Designing a minibinder against PTS sugar transporter subunit IIA

The target is PTS sugar transporter subunit IIA from Myxococcia: MRFSDLLTPARISTTLRVSSKDEALEALGHLLIQDSELSEASTVIQVLRDRESLASTGVGDEVAIPHGRLPNLTQIIAAIAIAPDGVDFDSIDRRPVRIFVAVLAPDRAPGDHLRVLARVSRLLRDARVRAELIAATSPDQVLSILLAEEAQLR

The starting design is a 63-residue minibinder: DDDDEIESFEDFEEMMDRIYRQFEREYSKADFSNPDDLEDFFYQFERMILDLFREYLKRRRRR

Structure prediction before any mutation:
């Protein structure tokens, strides 16, 4: 399974600008419902908030991976938001986050959810990839970067 | 343990593969009669993956 298959251009933003962690989660919820089976951003936003309250998903080096599970979702969906100015997201290294990878998964596939989180981690481990994503100015450019990197992974 | 330190991307990939294989083994044997036990089980492995990624990034940044 490729992570890029979980995205559409409608769920990618390169122009995220928000003032707070909670506003970032709200924006990601609105992004996640685009081109998806979901119609209510409020439910998605609350799922992301609930998971985030357990421990920050800001893993360092300007990356966060907000995520959650929804009982009525039938397929894993993802969104990417690039915040060129950074967002204070309570990241472990206290740096702002510029790359948000949001993932929603069904309750019935916990193994696939973990597989996606691991795949995102592998894609974003390389500083060159992170720099290219931060510099991206369109959804198509983001997709091209991810497709190229994913072609090199197992 | 010192063996848990991430020294290369190959170590990172191998450690990720080990986490996933451990998940598969334990999930296939588990009895999740209580749905809270499934959530705790999943959260444990989610944390292992994100902590490994977090440590890899931290190590590269200090170098």
């Amino acid at each position: 399974m490729r992570f890029s298959d979980l995205l559409t251009p409608a769920r990618i933003s390169t122009t995220l600008r928000v003032s707070s962690k909670d506003e970032a989660l709200e924006a990601l919820g609105h992004l996640l419902i685009q081109d998806s089976e979901l119609s209510e951003a409020s439910t998605v936003i609350q799922v992301l908030r609930d998971r985030e309250s357990l421990a920050s998903t800001g893993v360092g080096d300007e990356v966060a991976i907000p995520h959650g599970r929804l009982p009525n979702l039938t397929q894993i969906i993802a969104a990417i938001a690039i915040a060129p100015d950074g967002v204070d997201f309570d990241s472990i290294d206290r740096r702002p986050v510029r790359i948000f990878v949001a993932v929603l998964a069904p309750d019935r596939a916990p193994g696939d959810h973990l597989r996606v989180l691991a795949r995102v981690s592998r894609l974003l481990r390389d500083a060159r990839v992170r720099a290219e994503l931060i510099a991206a100015t369109s959804p198509d450019q983001v997709l091209s970067i991810l497709l190229a990197e994913e072609a090199q992974l197992r | 343990d010192d063996d848990d330190e991430i020294e290369s991307f190959e170590d990172f990939e191998e450690m990720m593969d080990r986490i996933y294989r451990q998940f598969e083994r334990e999930y296939s044997k588990a009895d999740f009669s209580n749905p809270d036990d499934l959530e705790d089980f999943f959260y444990q492995f989610e944390r292992m993956i994100l902590d490994l990624f977090r440590e890899y990034l931290k190590r590269r940044r200090r170098r």

The binder lays its second and third helices across the site. There the target offers a largely nonpolar stretch at P110, G111, L114, L117 and A118, a neighboring patch around V59 and I65, and several arginines, including R51, R69, R115, R122 and R125. All structures and binding effects here are model predictions, and experiments might show otherwise.

Each step makes one or more replacements in the running best, initially the starting design. Replaced residues are always the binder's.

Step 1. L50→Q + R61→K changes the third helix, where L50 grazes the target's V59, I65 and nearby residues, and R61 sits near the like-charged target R95. The pair is likely a large setback and is dropped. No reliable bound arrangement emerges, so there are no new contacts to read. A polar glutamine may be unwelcome beside that nonpolar patch, but neither replacement is tested alone.

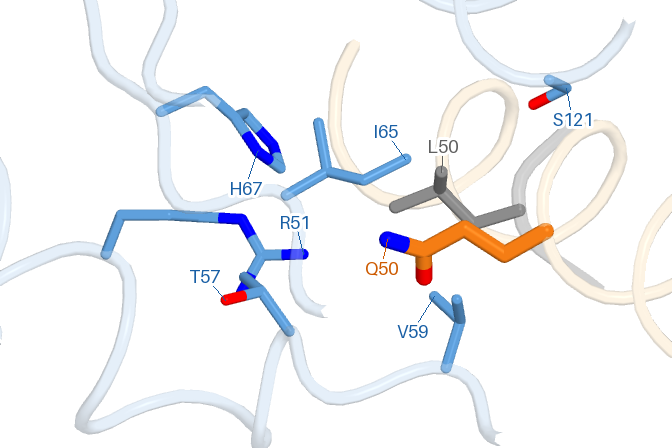
L50→Q beside target R51, V59, I65 and H67, with the old side chain gray, the new one orange and target residues blue. Only one of the repeated predictions is pictured each time, with dashes for its possible hydrogen bonds; some don't hold up in repeat predictions, and the text doesn't count them.

Step 2. E39→S + R47→E also alters the third helix. E39 forms a salt bridge with target R69 but lies near the acidic target D107, while R47 has no lasting contact. The short version: likely better binding, and both are kept. S39 hydrogen-bonds to R69, E47 pairs with target R51, and the binder's E46 gains a hydrogen bond to target H113. Less repulsion and a new charge pair could each contribute.

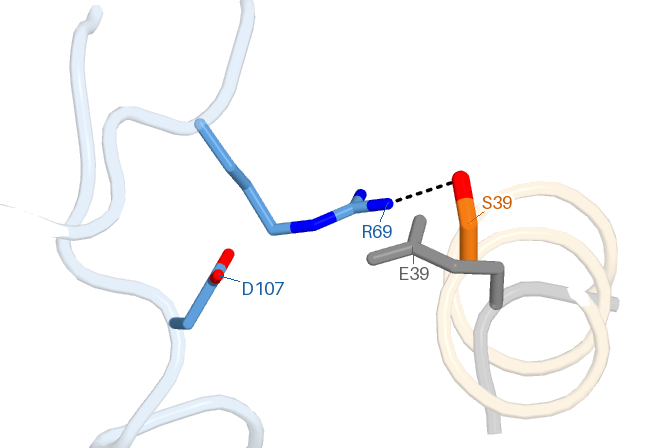
E39→S with target R69 and D107.

Step 3. E13→D shortens an acid on the second helix that rests against target R122 and forms a salt bridge with it. The replacement improves predicted binding and joins the running best. D13 pairs with both R122 and target R125, and the binder's F9 and F12 gain contacts with R125 too. The shorter side chain seems to place its charge where both arginines can share it.

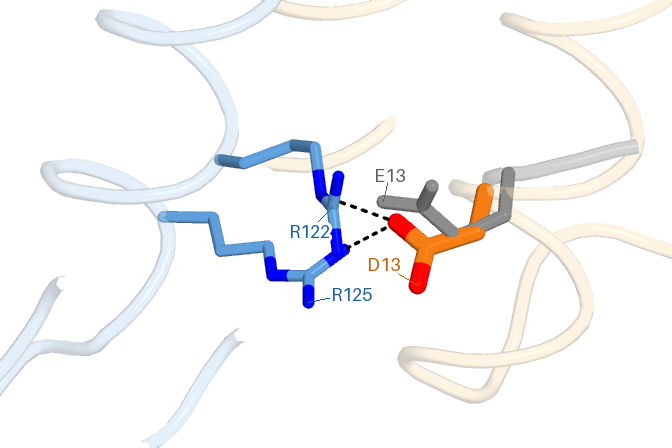
E13→D with target R122 and R125.

Step 4. M16→L replaces a second-helix methionine lying against target A118. It is likely a wash, so M16 stays. Leucine touches A118 and adds target R122, while the binder's E46 loses its hydrogen bond to target H67. Either nonpolar side chain appears able to cover the small alanine.

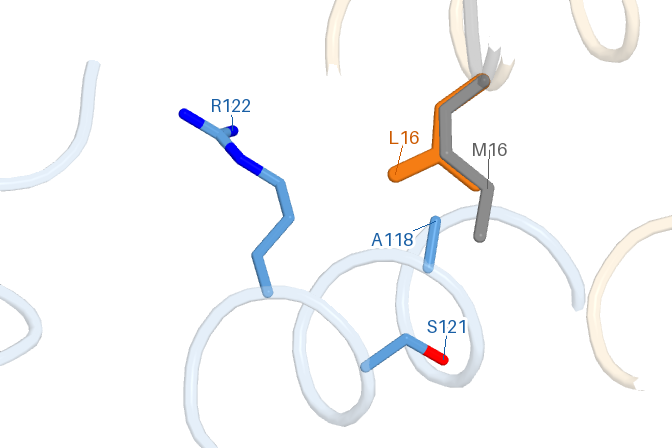
M16→L with target A118, S121 and R122.

Step 5. D1→S + F9→K changes a loop residue with no persistent target contact and a second-helix ring touching target R125 and D126. In brief, binding is likely better, and both carry forward. K9 preserves the packing and backbone hydrogen bond with R125 and adds a salt bridge to D126. S1 remains out of contact, so the lysine is the more plausible cause, though it is not isolated.

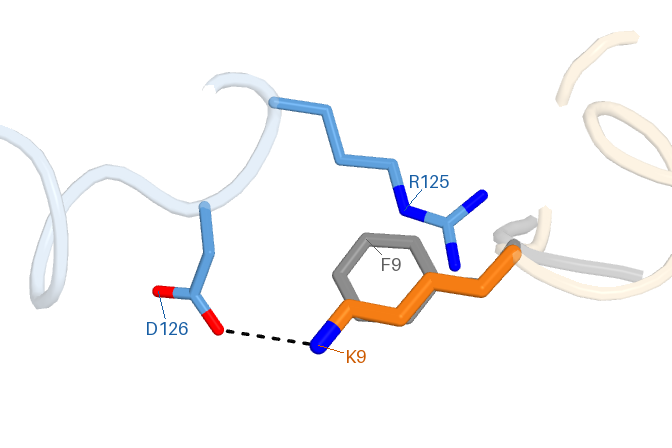
F9→K with target R125 and D126.

Step 6. D13→G removes the side chain that pairs with target R122 and R125. This greatly weakens predicted binding, and D13 stays. Glycine offers only a backbone hydrogen bond to R122, although the binder's D17 picks up a salt bridge there. Losing the shared charge probably matters, and glycine also tends to destabilize helices.

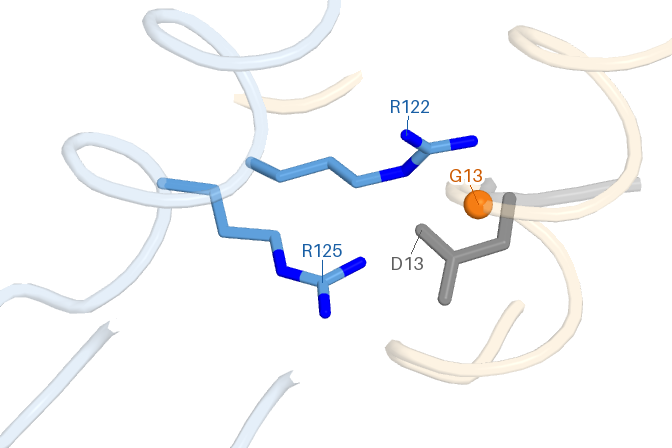
D13→G with target R122 and R125.

Step 7. K9→D + D13→Q changes the partner of target D126 and the partner of target R122 and R125. The combination is likely a major setback and is discarded. D9 pairs with R125 instead of D126, while neutral Q13 packs against and hydrogen-bonds to R122. Together with step 6, this suggests that position 13 needs its charge, though reversing the charge at 9 may also cost something.

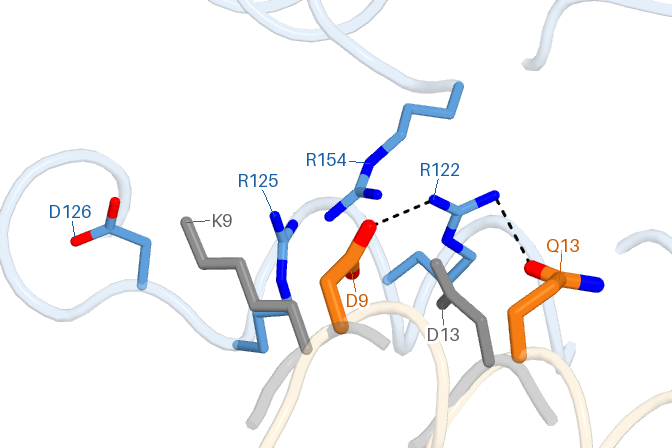
K9→D + D13→Q with target R122, R125 and D126.

Step 8. M16→L revisits the methionine over target A118, now with S1 and K9 present. The short version: likely no change, and the running best stands. Leucine again reaches both A118 and target R122, with no apparent benefit from the extra contact.

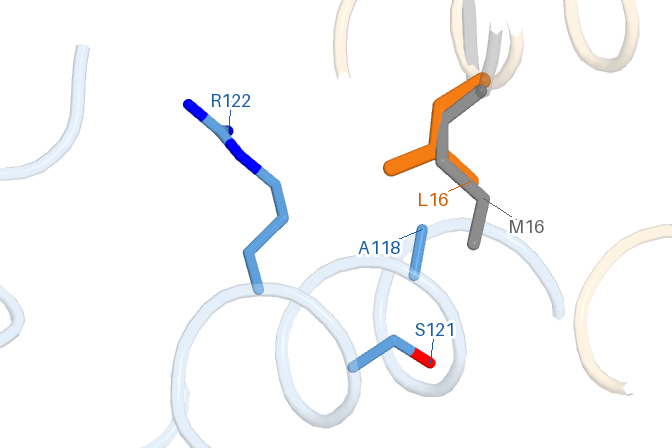
M16→L with target A118, S121 and R122.

Step 9. S39→D puts an acid where serine, in this model, only brushes target R69. It has essentially no effect on predicted binding, so S39 remains. Aspartate forms a salt bridge with R69, but such bridges can be worth little when water competes for both charges.

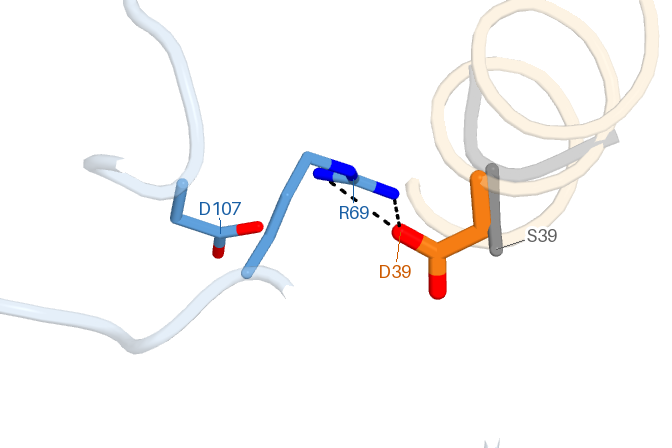
S39→D with target R69 and D107.

Step 10. Y20→S removes a second-helix ring that covers target G111, L114 and R115 and hydrogen-bonds to R115. It is likely a wash and is not adopted. Serine hardly reaches R115, so the tyrosine seems less important than its contacts suggest.

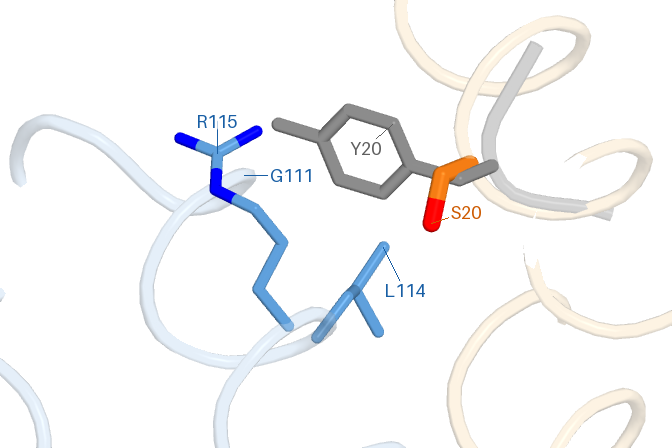
Y20→S with target G111, L114 and R115.

Step 11. F45→L shrinks a third-helix residue resting on target L114. The upshot is likely worse binding, and F45 stays. Leucine still touches L114, but the binder's F42 loses contact with target H113, and its E46 loses the salt bridge to target R51 and packing against target H67. The larger ring may hold these neighbors in position.

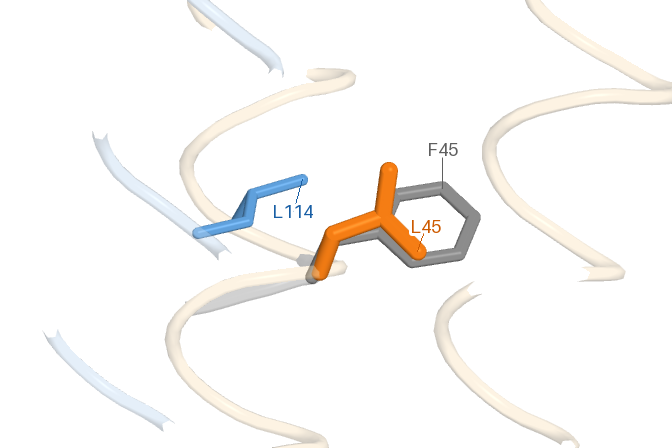
F45→L with target L114.

Step 12. L57→N makes a polar residue of a third-helix leucine touching target V59 and D61. It sharply weakens predicted binding and is dropped. Asparagine keeps D61 but loses V59, and new contacts from the binder's L50 and F53 do not compensate. As step 1 hinted, the V59 patch seems to need nonpolar cover.

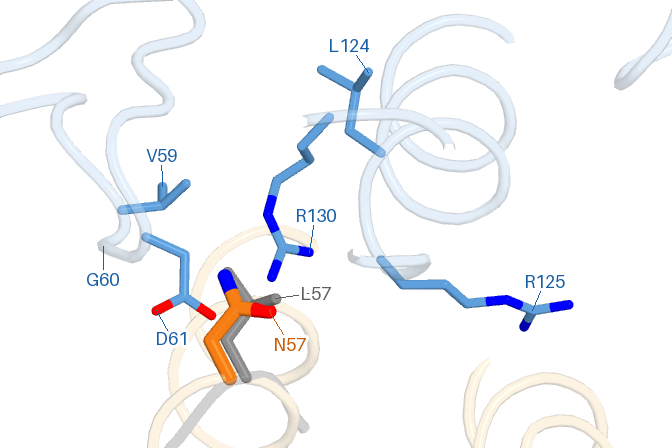
L57→N with target V59, G60, D61 and L124.

Step 13. Y20→E + Y43→L replaces one tyrosine on target G111, L114 and R115 and another, in the third helix, on target R51 and L54. The pair is likely a wash, so both tyrosines remain. E20 pairs with target R122, L43 keeps L54, and the binder's E46 loses its hold on target H113 and L114. Gains and losses may cancel, or both positions may simply be tolerant.

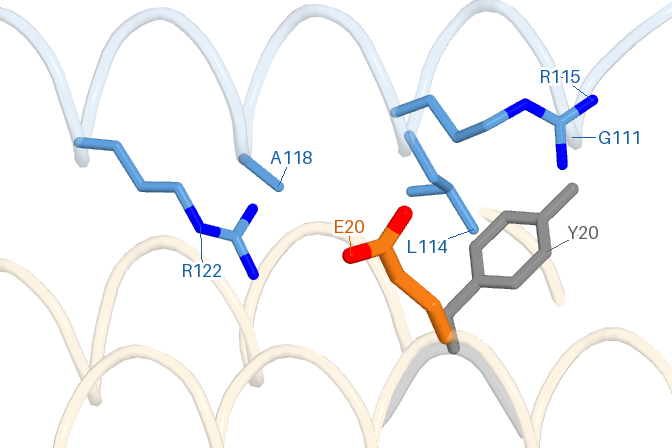
Y20→E with target G111, L114, R115 and R122.

Step 14. Y20→F + I49→F removes the hydroxyl that bonds to target R115 and enlarges a third-helix residue touching target L114, L117 and A118. In short, binding is likely worse, and neither is kept. F20 retains the packing without the hydrogen bond, while F49 loses L117. Since position 20 tolerates even serine, suspicion falls on F49.

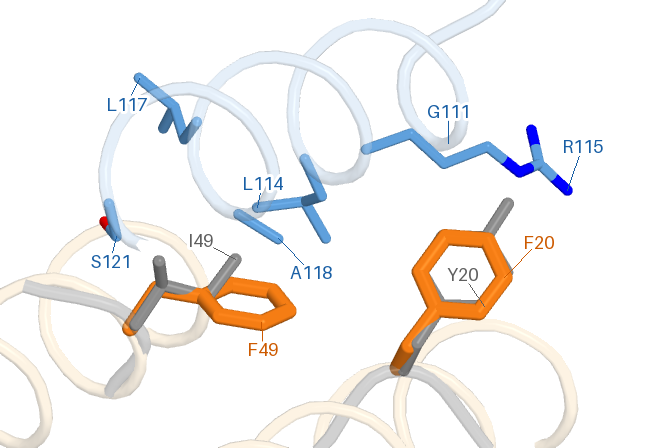
Y20→F + I49→F with target L114, R115, L117 and A118.

Step 15. I49→Y changes only the isoleucine against target L114, L117 and A118. It weakens predicted binding, so I49 stays. Tyrosine, like phenylalanine, keeps L114 and A118 but misses L117. A compact, branched side chain apparently fits here better than a flat ring.

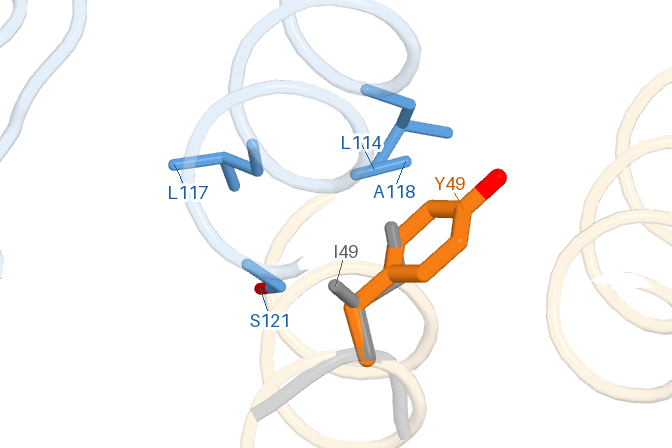
I49→Y with target L114, L117 and A118.

Step 16. Y27→W enlarges a second-helix ring lying on target P110. It is likely a wash, and the running best is unchanged. Tryptophan also packs only against P110, suggesting that tyrosine already covers the useful surface.

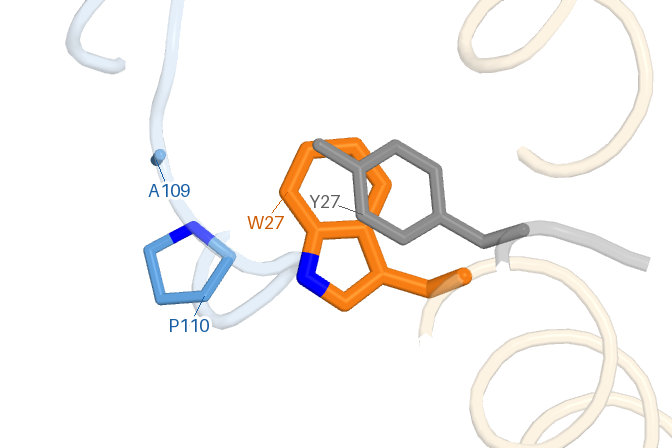
Y27→W with target A109 and P110.

Step 17. F42→M replaces a third-helix ring touching target R69, P110 and H113. The short version: likely better binding, and it is kept. Methionine retains R69 and P110 and trades H113 for target L114. Its flexibility may suit this uneven surface, but the contacts do not fully explain the gain, since the binder's E24 loses a salt bridge to target R115 and its E46 loses contact with L114.

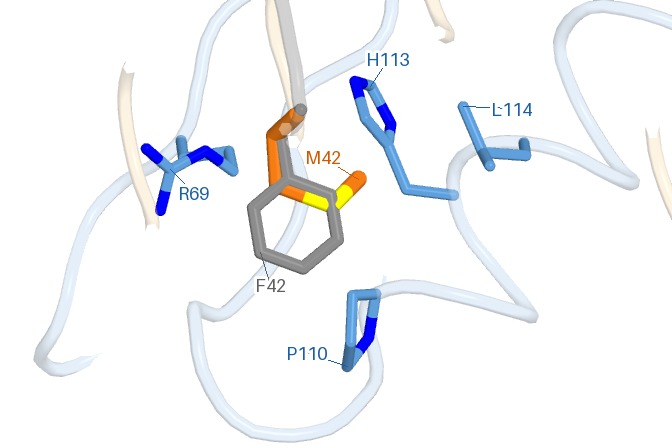
F42→M with target R69, P110, H113 and L114.

The best design overall carries D1→S + F9→K + E13→D + E39→S + F42→M + R47→E. It has a confidently modelled interface and is predicted to bind far better than the start: SDDDEIESKEDFDEMMDRIYRQFEREYSKADFSNPDDLSDFMYQFEEMILDLFREYLKRRRRR

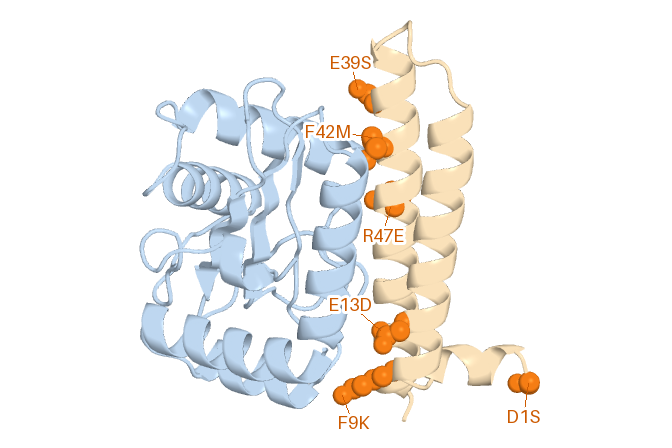
The final complex, with the target pale blue, the binder pale orange and side chains that differ from the start as orange spheres.

The predictions favor a nonpolar center on the binder's third helix: methionine at 42 and phenylalanine at 45 against target L114, isoleucine at 49 reaching target L117, and leucine at 57 over target V59. The binder's L50 and F53 also cover V59, and its E46 bonds to target R51, H67 and H113, though none is tested alone.

Around that center, the predictions favor well-placed charges, most clearly aspartate at 13 for target R122 and R125. Lysine at 9 for target D126, and glutamate at 47 for target R51, have support only from paired replacements. Binder positions 16, 20, 27 and 39 accept some variation with little predicted change. The changes to avoid are losing the acid at 13, placing an aromatic ring at 49, shrinking 45 to leucine, and putting a polar residue at 57 or, less certainly, at 50.